The target is a DUF2922 domain-containing protein from Clostridium: MEYILSMTFNTEGGKTTSLSITGVKNDITEEHVLALMDLIIEKNIFLVDSGSLISKNSAKLTQRVVTKYEVA

Starting nanobody, numbered sequentially along the chain: EVQLVESGGGLVQPGRSLTLSCAASGFTVSDLPTGWYRQAPGKQRELVAAIYRGLYQYADSVKGRFTISRDNAKNSIYLQMNSLRPEDTALYYCAARDHRINRYYWGQGTQVTVSS

The predicted pose of the binder on its target:
């Protein structure tokens, strides 16, 4: 069972961009997510398309469940 | 000296797949944000995908179709491109950013052409 955290930021160029983490545990809290997003903005080291990250836009946690069926 | 060498480009039909590779030297790929940009003729270069430690990023136009990955043992990053479309046709560049000096390093590019 896999959770994906997607974090969306506003950039200097006026567009948004999203960064994702796979393998996040389901016990992550809103407070942890907001703090992580603030840290990402502060460090500002990631690749950019429309300028630096300036503020938080949104975040979502998505659960991915994969069921495999044997077909032989 | 930092070098980024791309490979894996080519001519493919729509709906097919390609894997791009970028071999890095002069730095460890896990230490810097690294990724792929692309530029079609007459258009601005755009970020396609990036990876830094456990964080990754995709352009909306490729999300769900492309996957970036990193192999630390080979000091390389890869771009798996599935369900290719004609609009994916571009020169694809491997890139890395050293944020401490705000410098980008670029490869020479590898051409991907998606055509019937």
């Amino acid at each position: 069972m896999e959770y994906i955290l997607s974090m969306t930021f506003n950039t200097e160029g006026g567009k948004t961009t999203s960064l994702s983490i796979t393998g996040v545990k389901n016990d992550i809290t809103e407070e942890h997510v907001l703090a992580l997003m603030d840290l990402i903005i502060e460090k500002n080291i990631f690749l950019v398309d429309s300028g630096s990250l300036i503020s938080k836009n949104s975040a979502k946690l998505t659960q991915r469940v994969v069921t495999k069926y044997e077909v032989a | 000296e930092v070098q980024l060498v791309e490979s894996g480009g080519g001519l493919v039909q729509p709906g097919r797949s390609l894997t791009l590779s970028c071999a890095a030297s002069g730095f460890t790929v896990s230490d810097l944000p690294t990724g792929w940009y692309r530029q079609a003729p007459g258009k601005q270069r755009e970020l396609v995908a990036a990876i830094y430690r456990g964080l990754y990023q995709y352009a909306d136009s490729v999300k769900g179709r492309f996957t970036i990955s990193r192999d630390n043992a080979k000091n390389s990053i890869y771009l798996q491109m599935n369900s290719l479309r004609p609009e994916d046709t571009a020169l694809y560049y491997c890139a890395a950013r050293d944020h401490r000096i705000n410098r980008y390093y670029w490869g020479q590019g590898t051409q991907v052409t998606v055509s019937s």

All structures and outcomes here were predicted by a structural model and remain unverified by experiment.

## Variant 1: Y56T

Binder Tyr56, in CDR2, made a backbone-to-backbone hydrogen bond with target Ser20 and lay against Ser20, Ile21 and Thr22. With threonine, predicted binding was essentially unchanged, so the starting sequence remained the working design. The ring's packing went, but the backbone bond survived, and binder Tyr104 gained a hydrogen bond to the target's Val48 backbone. The ring was probably dispensable.

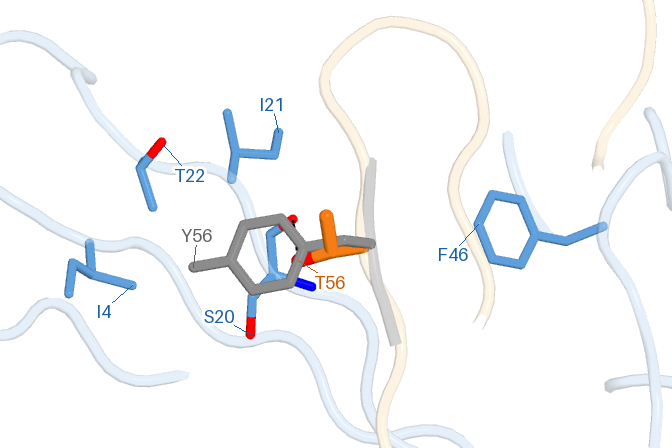
Y56T near target Ser20, Ile21 and Thr22, with the old side chain gray, the new one orange and target residues blue. In every panel, a dashed line is a polar contact in that particular model; the text goes by what most predictions agree on, which may be fewer bonds.

## Variant 2: P33W/A50V/Y52F

Binder Pro33 in CDR1 and Ala50 and Tyr52 in CDR2 together covered target Ile45, Phe46 and Leu47. The modelled interaction got weaker, and the mutations were dropped. No reliable pose emerged, though the larger tryptophan and valine may have crowded this hydrophobic loop.

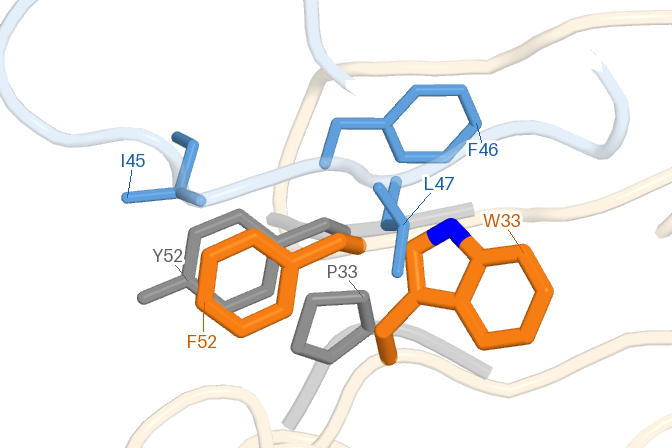
P33W and Y52F beside target Ile45, Phe46 and Leu47.

## Variant 3: G54V

Gly54, in CDR2, only grazed target Ser20 and Ile21. Valine was predicted to strengthen binding and entered the working design. It rested against Ile21, plausibly burying nonpolar surface that glycine had no side chain to cover. Binder Tyr104 also gained a hydrogen bond to the target's Val48 backbone.

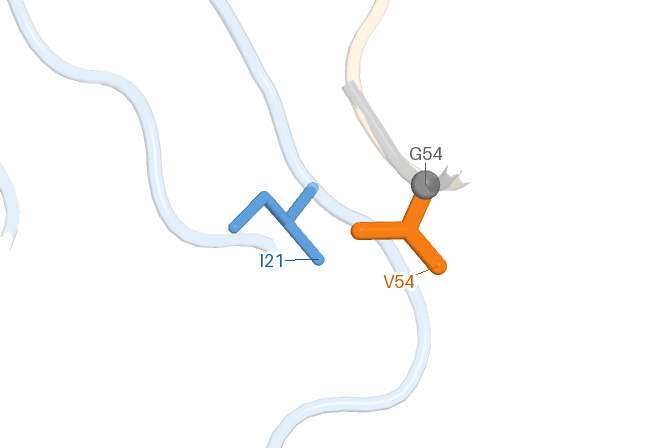
G54V beside target Ile21.

## Variant 4: T34W/A95L/Y104L

Thr34 in CDR1 and Ala95 in CDR3 brushed target Leu47, while CDR3's Tyr104 leaned on it and bonded to the Val48 backbone. Predicted binding was weaker, and the variant was set aside. Leu95 reached target Leu47, but Leu104 hardly did, and the binder's Pro33 and its own Leu47 lost contact with it. The bonds from binder positions 37 and 104 to target Val48 also went. These losses probably outweighed the new packing.

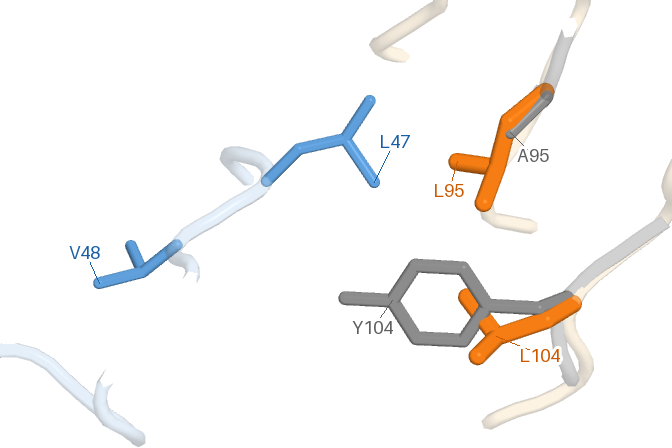
Y104L and A95L near target Leu47 and Val48.

## Variant 5: P33M/L55I/Q57N

Binder Pro33 touched target Ile45, Phe46 and Leu47. In CDR2, Leu55 sat against target Ile21, Ile40 and Phe46, while Gln57 hydrogen-bonded to Thr17 and touched Leu19 and Phe46. The modelled interaction got much stronger, and this became the working design.

Ile55 added target Leu19 to its contacts, Asn57 kept the Thr17 bond and gained one to the Ser18 backbone, and Met33 covered Ile45 and Phe46. In the framework, binder Leu47 shifted its packing onto target Val48, Tyr37 lost its bond to Val48, and Glu46 approached the like-charged target Asp49. A closer fit of the branched isoleucine and shorter amide to the target strand may have outweighed those costs, although no mutation was tested alone.

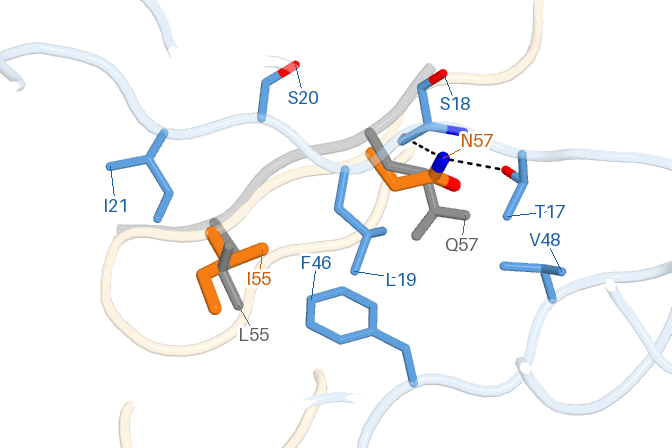
L55I and Q57N with target Thr17, Ser18, Leu19, Ile21 and Phe46.

## Variant 6: M33D/V54E/N57V

Binder Met33 covered target Ile45 and Phe46, Val54 touched Ile21, and Asn57 bonded to Thr17 and Ser18. The combination was predicted to diminish binding sharply and was discarded. The binder could not be placed with confidence. Likely liabilities were carboxylates facing nonpolar surface and a valine unable to make the amide's hydrogen bonds.

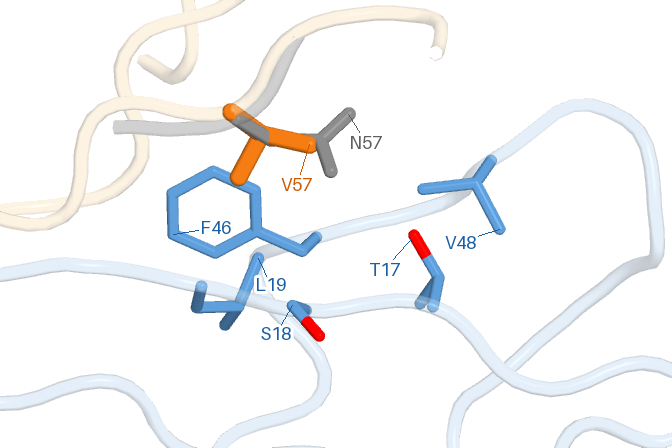
N57V laid onto the working design's pose, near target Thr17, Ser18 and Leu19.

## Variant 7: Y52K

The ring of binder Tyr52 lay on target Ile45 and Phe46. With lysine, predicted binding was far weaker, so tyrosine stayed. The pose was uncertain, but this single mutation suggested that a flexible, charged chain was a poor substitute for a broad aromatic face on that patch.

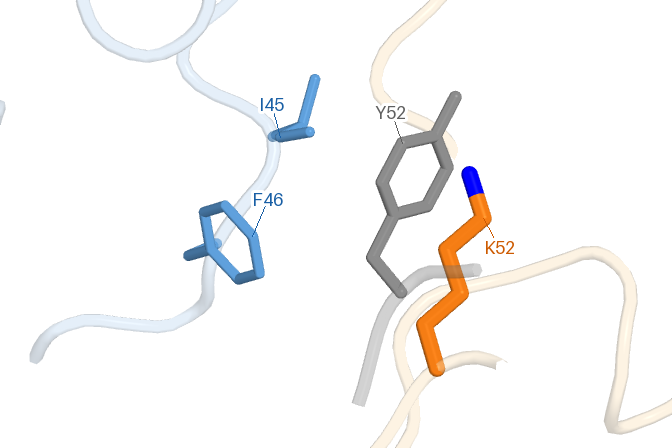
Y52K beside target Ile45 and Phe46.

## Variant 8: Y52W/R97Y/Y104I

Binder Tyr52 contacted target Ile45 and Phe46. In CDR3, Arg97 hydrogen-bonded to the backbone of target Asn44 and Ile45 and, like Tyr104, touched target Leu47. The modelled interaction became much weaker, and nothing was kept. There was no dependable pose to inspect, but losing arginine's hydrogen-bond donors or enlarging the ring at 52 could have contributed.

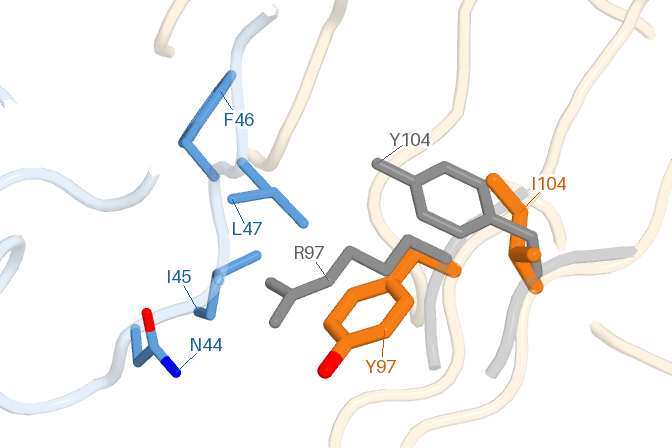
R97Y and Y104I laid onto the working design's pose, by target Asn44 through Leu47.

## Variant 9: M33P/V54D/N57Q

Binder Met33 lay on target Ile45 and Phe46, Val54 met Ile21, and Asn57 bonded to Thr17 and Ser18. Two reversions plus an aspartate were predicted to weaken binding greatly and were rejected. Pro33 touched only Phe46, and Asp54 merely skimmed the strand. Gln57 bonded to the target's Leu47 backbone in place of Thr17 and Ser18, while binder Ile55 lost target Ile40. The original framework contacts returned, apparently without making up for a looser CDR2.

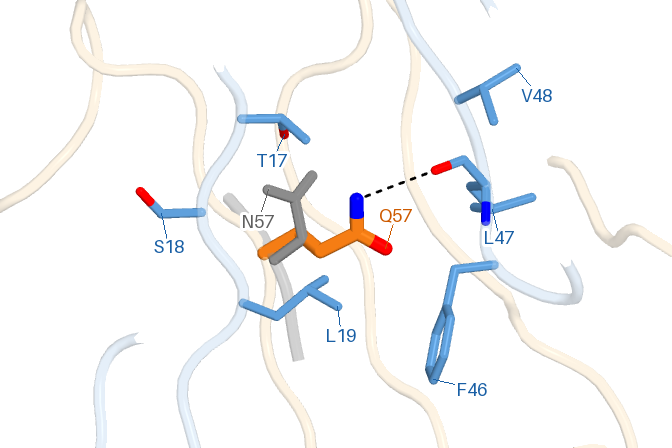
N57Q among target Thr17, Ser18, Leu19 and Leu47.

## Variant 10: R97I

Binder Arg97 bonded to the backbone of target Asn44 and Ile45 and rested on target Leu47. Isoleucine made predicted binding much weaker, so arginine was retained. Ile97 still touched Leu47, but the hydrogen bonds vanished and binder Met33 lost target Ile45. Arginine's value therefore seemed to lie in its polar tip, which can donate hydrogen bonds to backbone carbonyls.

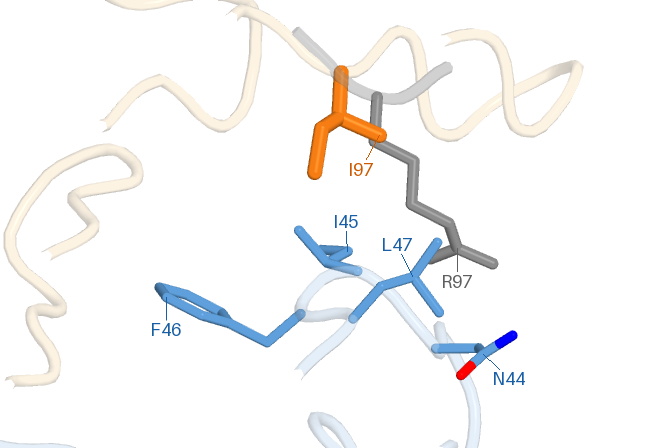
R97I beside target Asn44, Ile45, Phe46 and Leu47.

## Variant 11: M33P/V54D/I55L/N57Q

Binder Met33 touched the target loop, Val54 and Asn57 engaged the strand, and Ile55 nestled among target Leu19, Ile21, Ile40 and Phe46. The modelled interaction got far weaker, leaving the working design as it was. Leu55 missed Leu19, Gln57 lacked the Ser18 bond, Asp54 scarcely reached Ile21, and binder Arg97 lost its Ile45 bond. This was the starting sequence with aspartate at 54, so it probably forfeited both earlier gains.

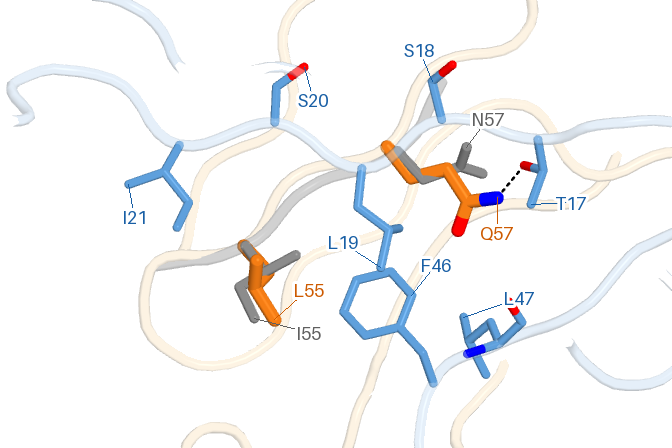
I55L and N57Q near target Thr17 through Ile21 and Phe46.

## Variant 12: M33E/V54I/Y56M

Binder Met33 contacted target Ile45 and Phe46, Val54 touched Ile21, and Tyr56 lay along Ser20 to Thr22. Predicted binding was much weaker, and the variant was dropped. Its placement was unreliable. Glutamate beside the hydrophobic loop was a reasonable suspect, since V54I was conservative and the ring at 56 had seemed dispensable.

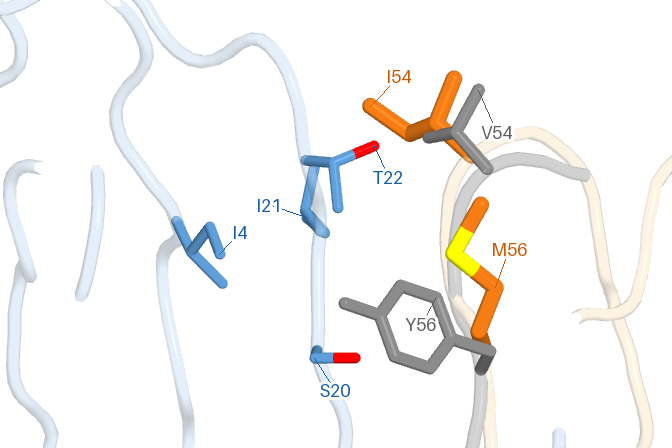
Y56M and V54I near target Ser20, Ile21 and Thr22.

## Variant 13: I55E

Binder Ile55 sat in the cluster formed by target Leu19, Ile21, Ile40 and Phe46. Glutamate alone was predicted to diminish binding severely, and isoleucine stayed. No trustworthy pose resulted, but burying a carboxylate among those side chains would likely strip its water without supplying a polar partner.

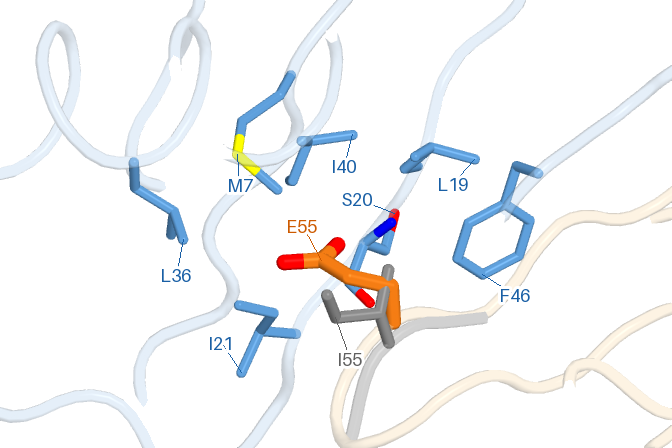
I55E laid onto the working design's pose, among target Leu19, Ile21, Ile40 and Phe46.

## Variant 14: S30D/L32Y/T34M/Y56T

Ser30, Leu32 and Thr34 in CDR1 had no consistent contact with the target, while binder Tyr56 paired with the backbone of target Ser20 and lay along Ser20 to Thr22. The set was predicted to boost binding and was carried forward. Thr56 gave up the ring's packing but kept the pairing and added a hydrogen bond to the Ser20 backbone. The new CDR1 residues still made no lasting contact. Because Y56T alone had been neutral in the starting design, the contacts did not fully explain the gain; an indirect effect on CDR1's shape was possible.

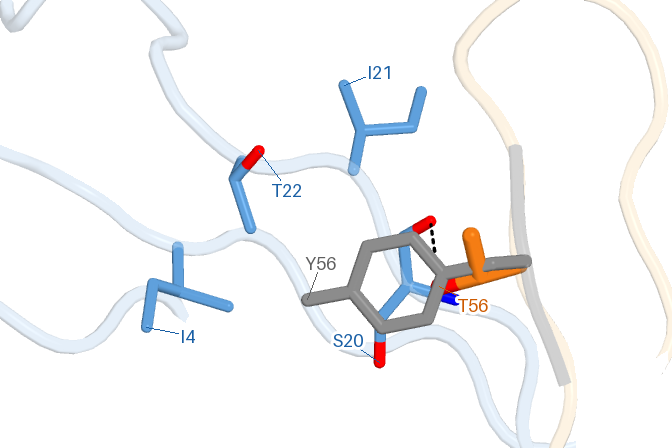
Y56T beside target Ile4, Ser20, Ile21 and Thr22.

## Variant 15: M33P/Y52F/I55L/N57Q

All four binder residues touched target Phe46, with Tyr52 also on Ile45, Ile55 reaching Leu19, Ile21 and Ile40, and Asn57 bonding to Thr17 and Ser18. The modelled interaction got much weaker, and the mutations were discarded. Phe52 preserved the ring's contacts, but Leu55 lost Leu19, Gln57 lost the Ser18 bond, and binder Arg97 lost its Ile45 bond. That pointed toward the reversal of variant 5, without clearing Y52F.

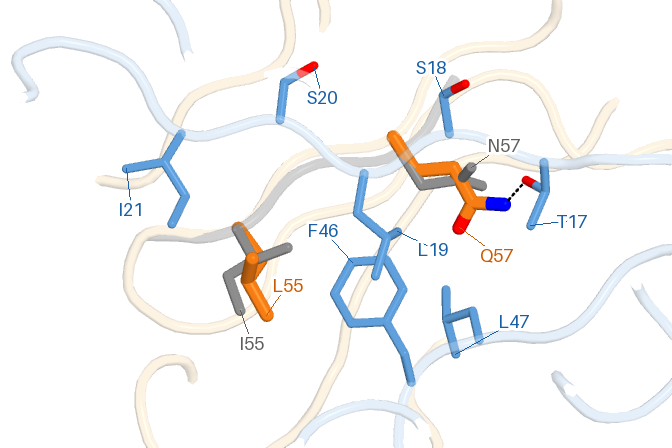
I55L and N57Q with target Thr17, Ser18, Leu19 and Phe46.

## Variant 16: Y52F/I55N/T56M/H99F

Binder Tyr52 lay on target Ile45 and Phe46, Ile55 filled the hydrophobic cluster, Thr56 bonded to Ser20, and CDR3's His99 touched Asn44 and Ile45. Predicted binding was far weaker, so the working design stood. The new contacts could not be established. A polar amide at 55 was a plausible cause, in line with I55E, and methionine also removed the hydroxyl at 56.

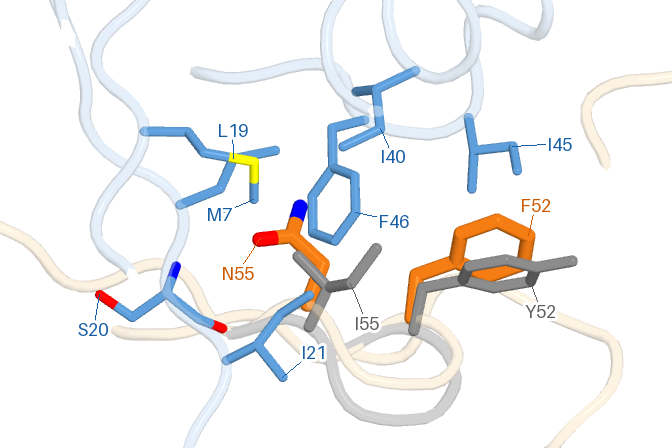
I55N and Y52F laid onto the working design's pose, near target Leu19, Ile21, Ile45 and Phe46.

## Variant 17: M33R/A50Y/Y52S/R97L

Binder Met33, Ala50 and Tyr52 surrounded target Phe46, while Arg97 bonded to the Asn44 and Ile45 backbone. These replacements were predicted to weaken binding drastically and were not kept. With no settled pose, chemistry offered the only clues: added charge and bulk near Phe46, a missing aromatic ring, and a leucine unable to replace arginine's hydrogen bonds.

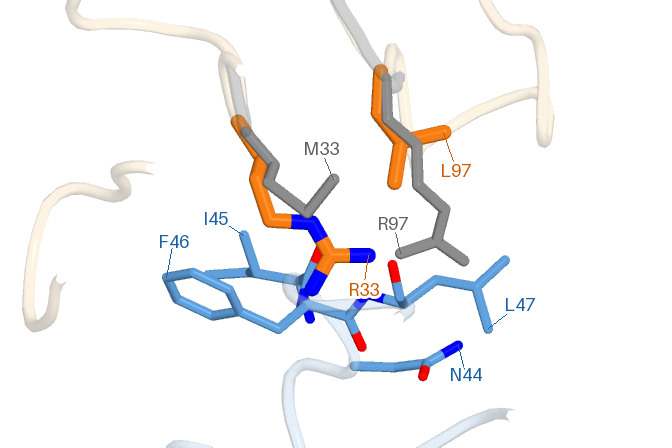
M33R and R97L laid onto the working design's pose, beside target Asn44 through Leu47.

## Variant 18: A50Y/R97M/N102L/Y104H

Binder Ala50 touched target Phe46. In CDR3, Arg97 held the target loop's backbone, Tyr104 rested on target Leu47, and Asn102 only brushed it. The modelled interaction became far weaker, and the variant was rejected. Its pose was unresolved. Removing Arg97 probably hurt, as it had alone, and tyrosine may have been too large for position 50.

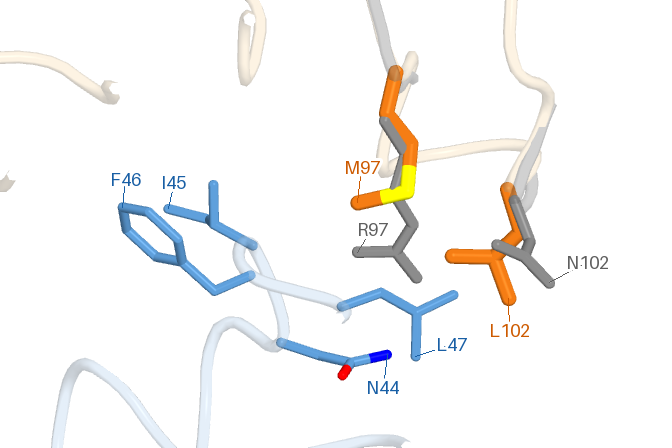
R97M and N102L laid onto the working design's pose, near target Asn44 through Leu47.

## The final design and what the predictions favor

The best design was variant 14, with much stronger predicted binding than the start and a confidently modelled interface. It carried S30D/L32Y/P33M/T34M/G54V/L55I/Y56T/Q57N.

Final sequence: EVQLVESGGGLVQPGRSLTLSCAASGFTVDDYMMGWYRQAPGKQRELVAAIYRVITNYADSVKGRFTISRDNAKNSIYLQMNSLRPEDTALYYCAARDHRINRYYWGQGTQVTVSS

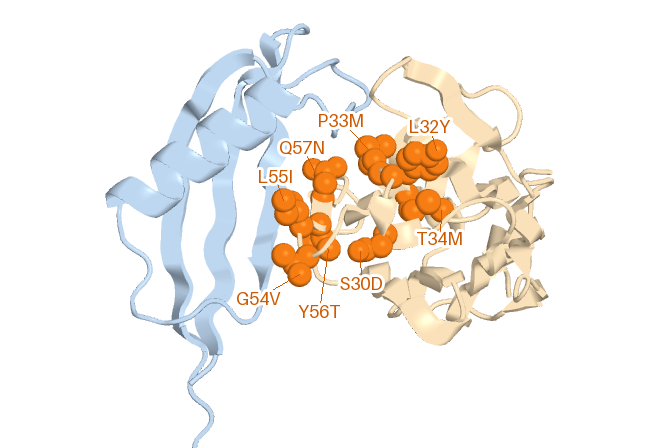
The final complex, with the target pale blue, the binder pale orange and side chains that differ from the start as orange spheres.

The predictions favor a binder that covers the target's hydrophobic side chains while hydrogen-bonding to the nearby backbone. Along the target strand from Thr17 to Ile21, that means a small nonpolar residue such as valine at binder position 54, isoleucine at 55 reaching the Leu19, Ile21, Ile40 and Phe46 cluster, and a short amide at 57. Position 56 pairs through its backbone and accepts tyrosine or threonine.

On the target loop from Asn44 to Asp49, they favor an aromatic ring at binder position 52 and arginine at 97, both supported by single mutations. Methionine at 33, a small residue at 50 and tyrosine at 104 rest on combined changes, as do asparagine at 57 and the preference for isoleucine over leucine at 55. The main things to avoid are charge facing the hydrophobic surface, most clearly at 52 and 55 and probably at 33 and 54, and trading the hydrogen bonds at 97, and likely 57, for nonpolar contact alone.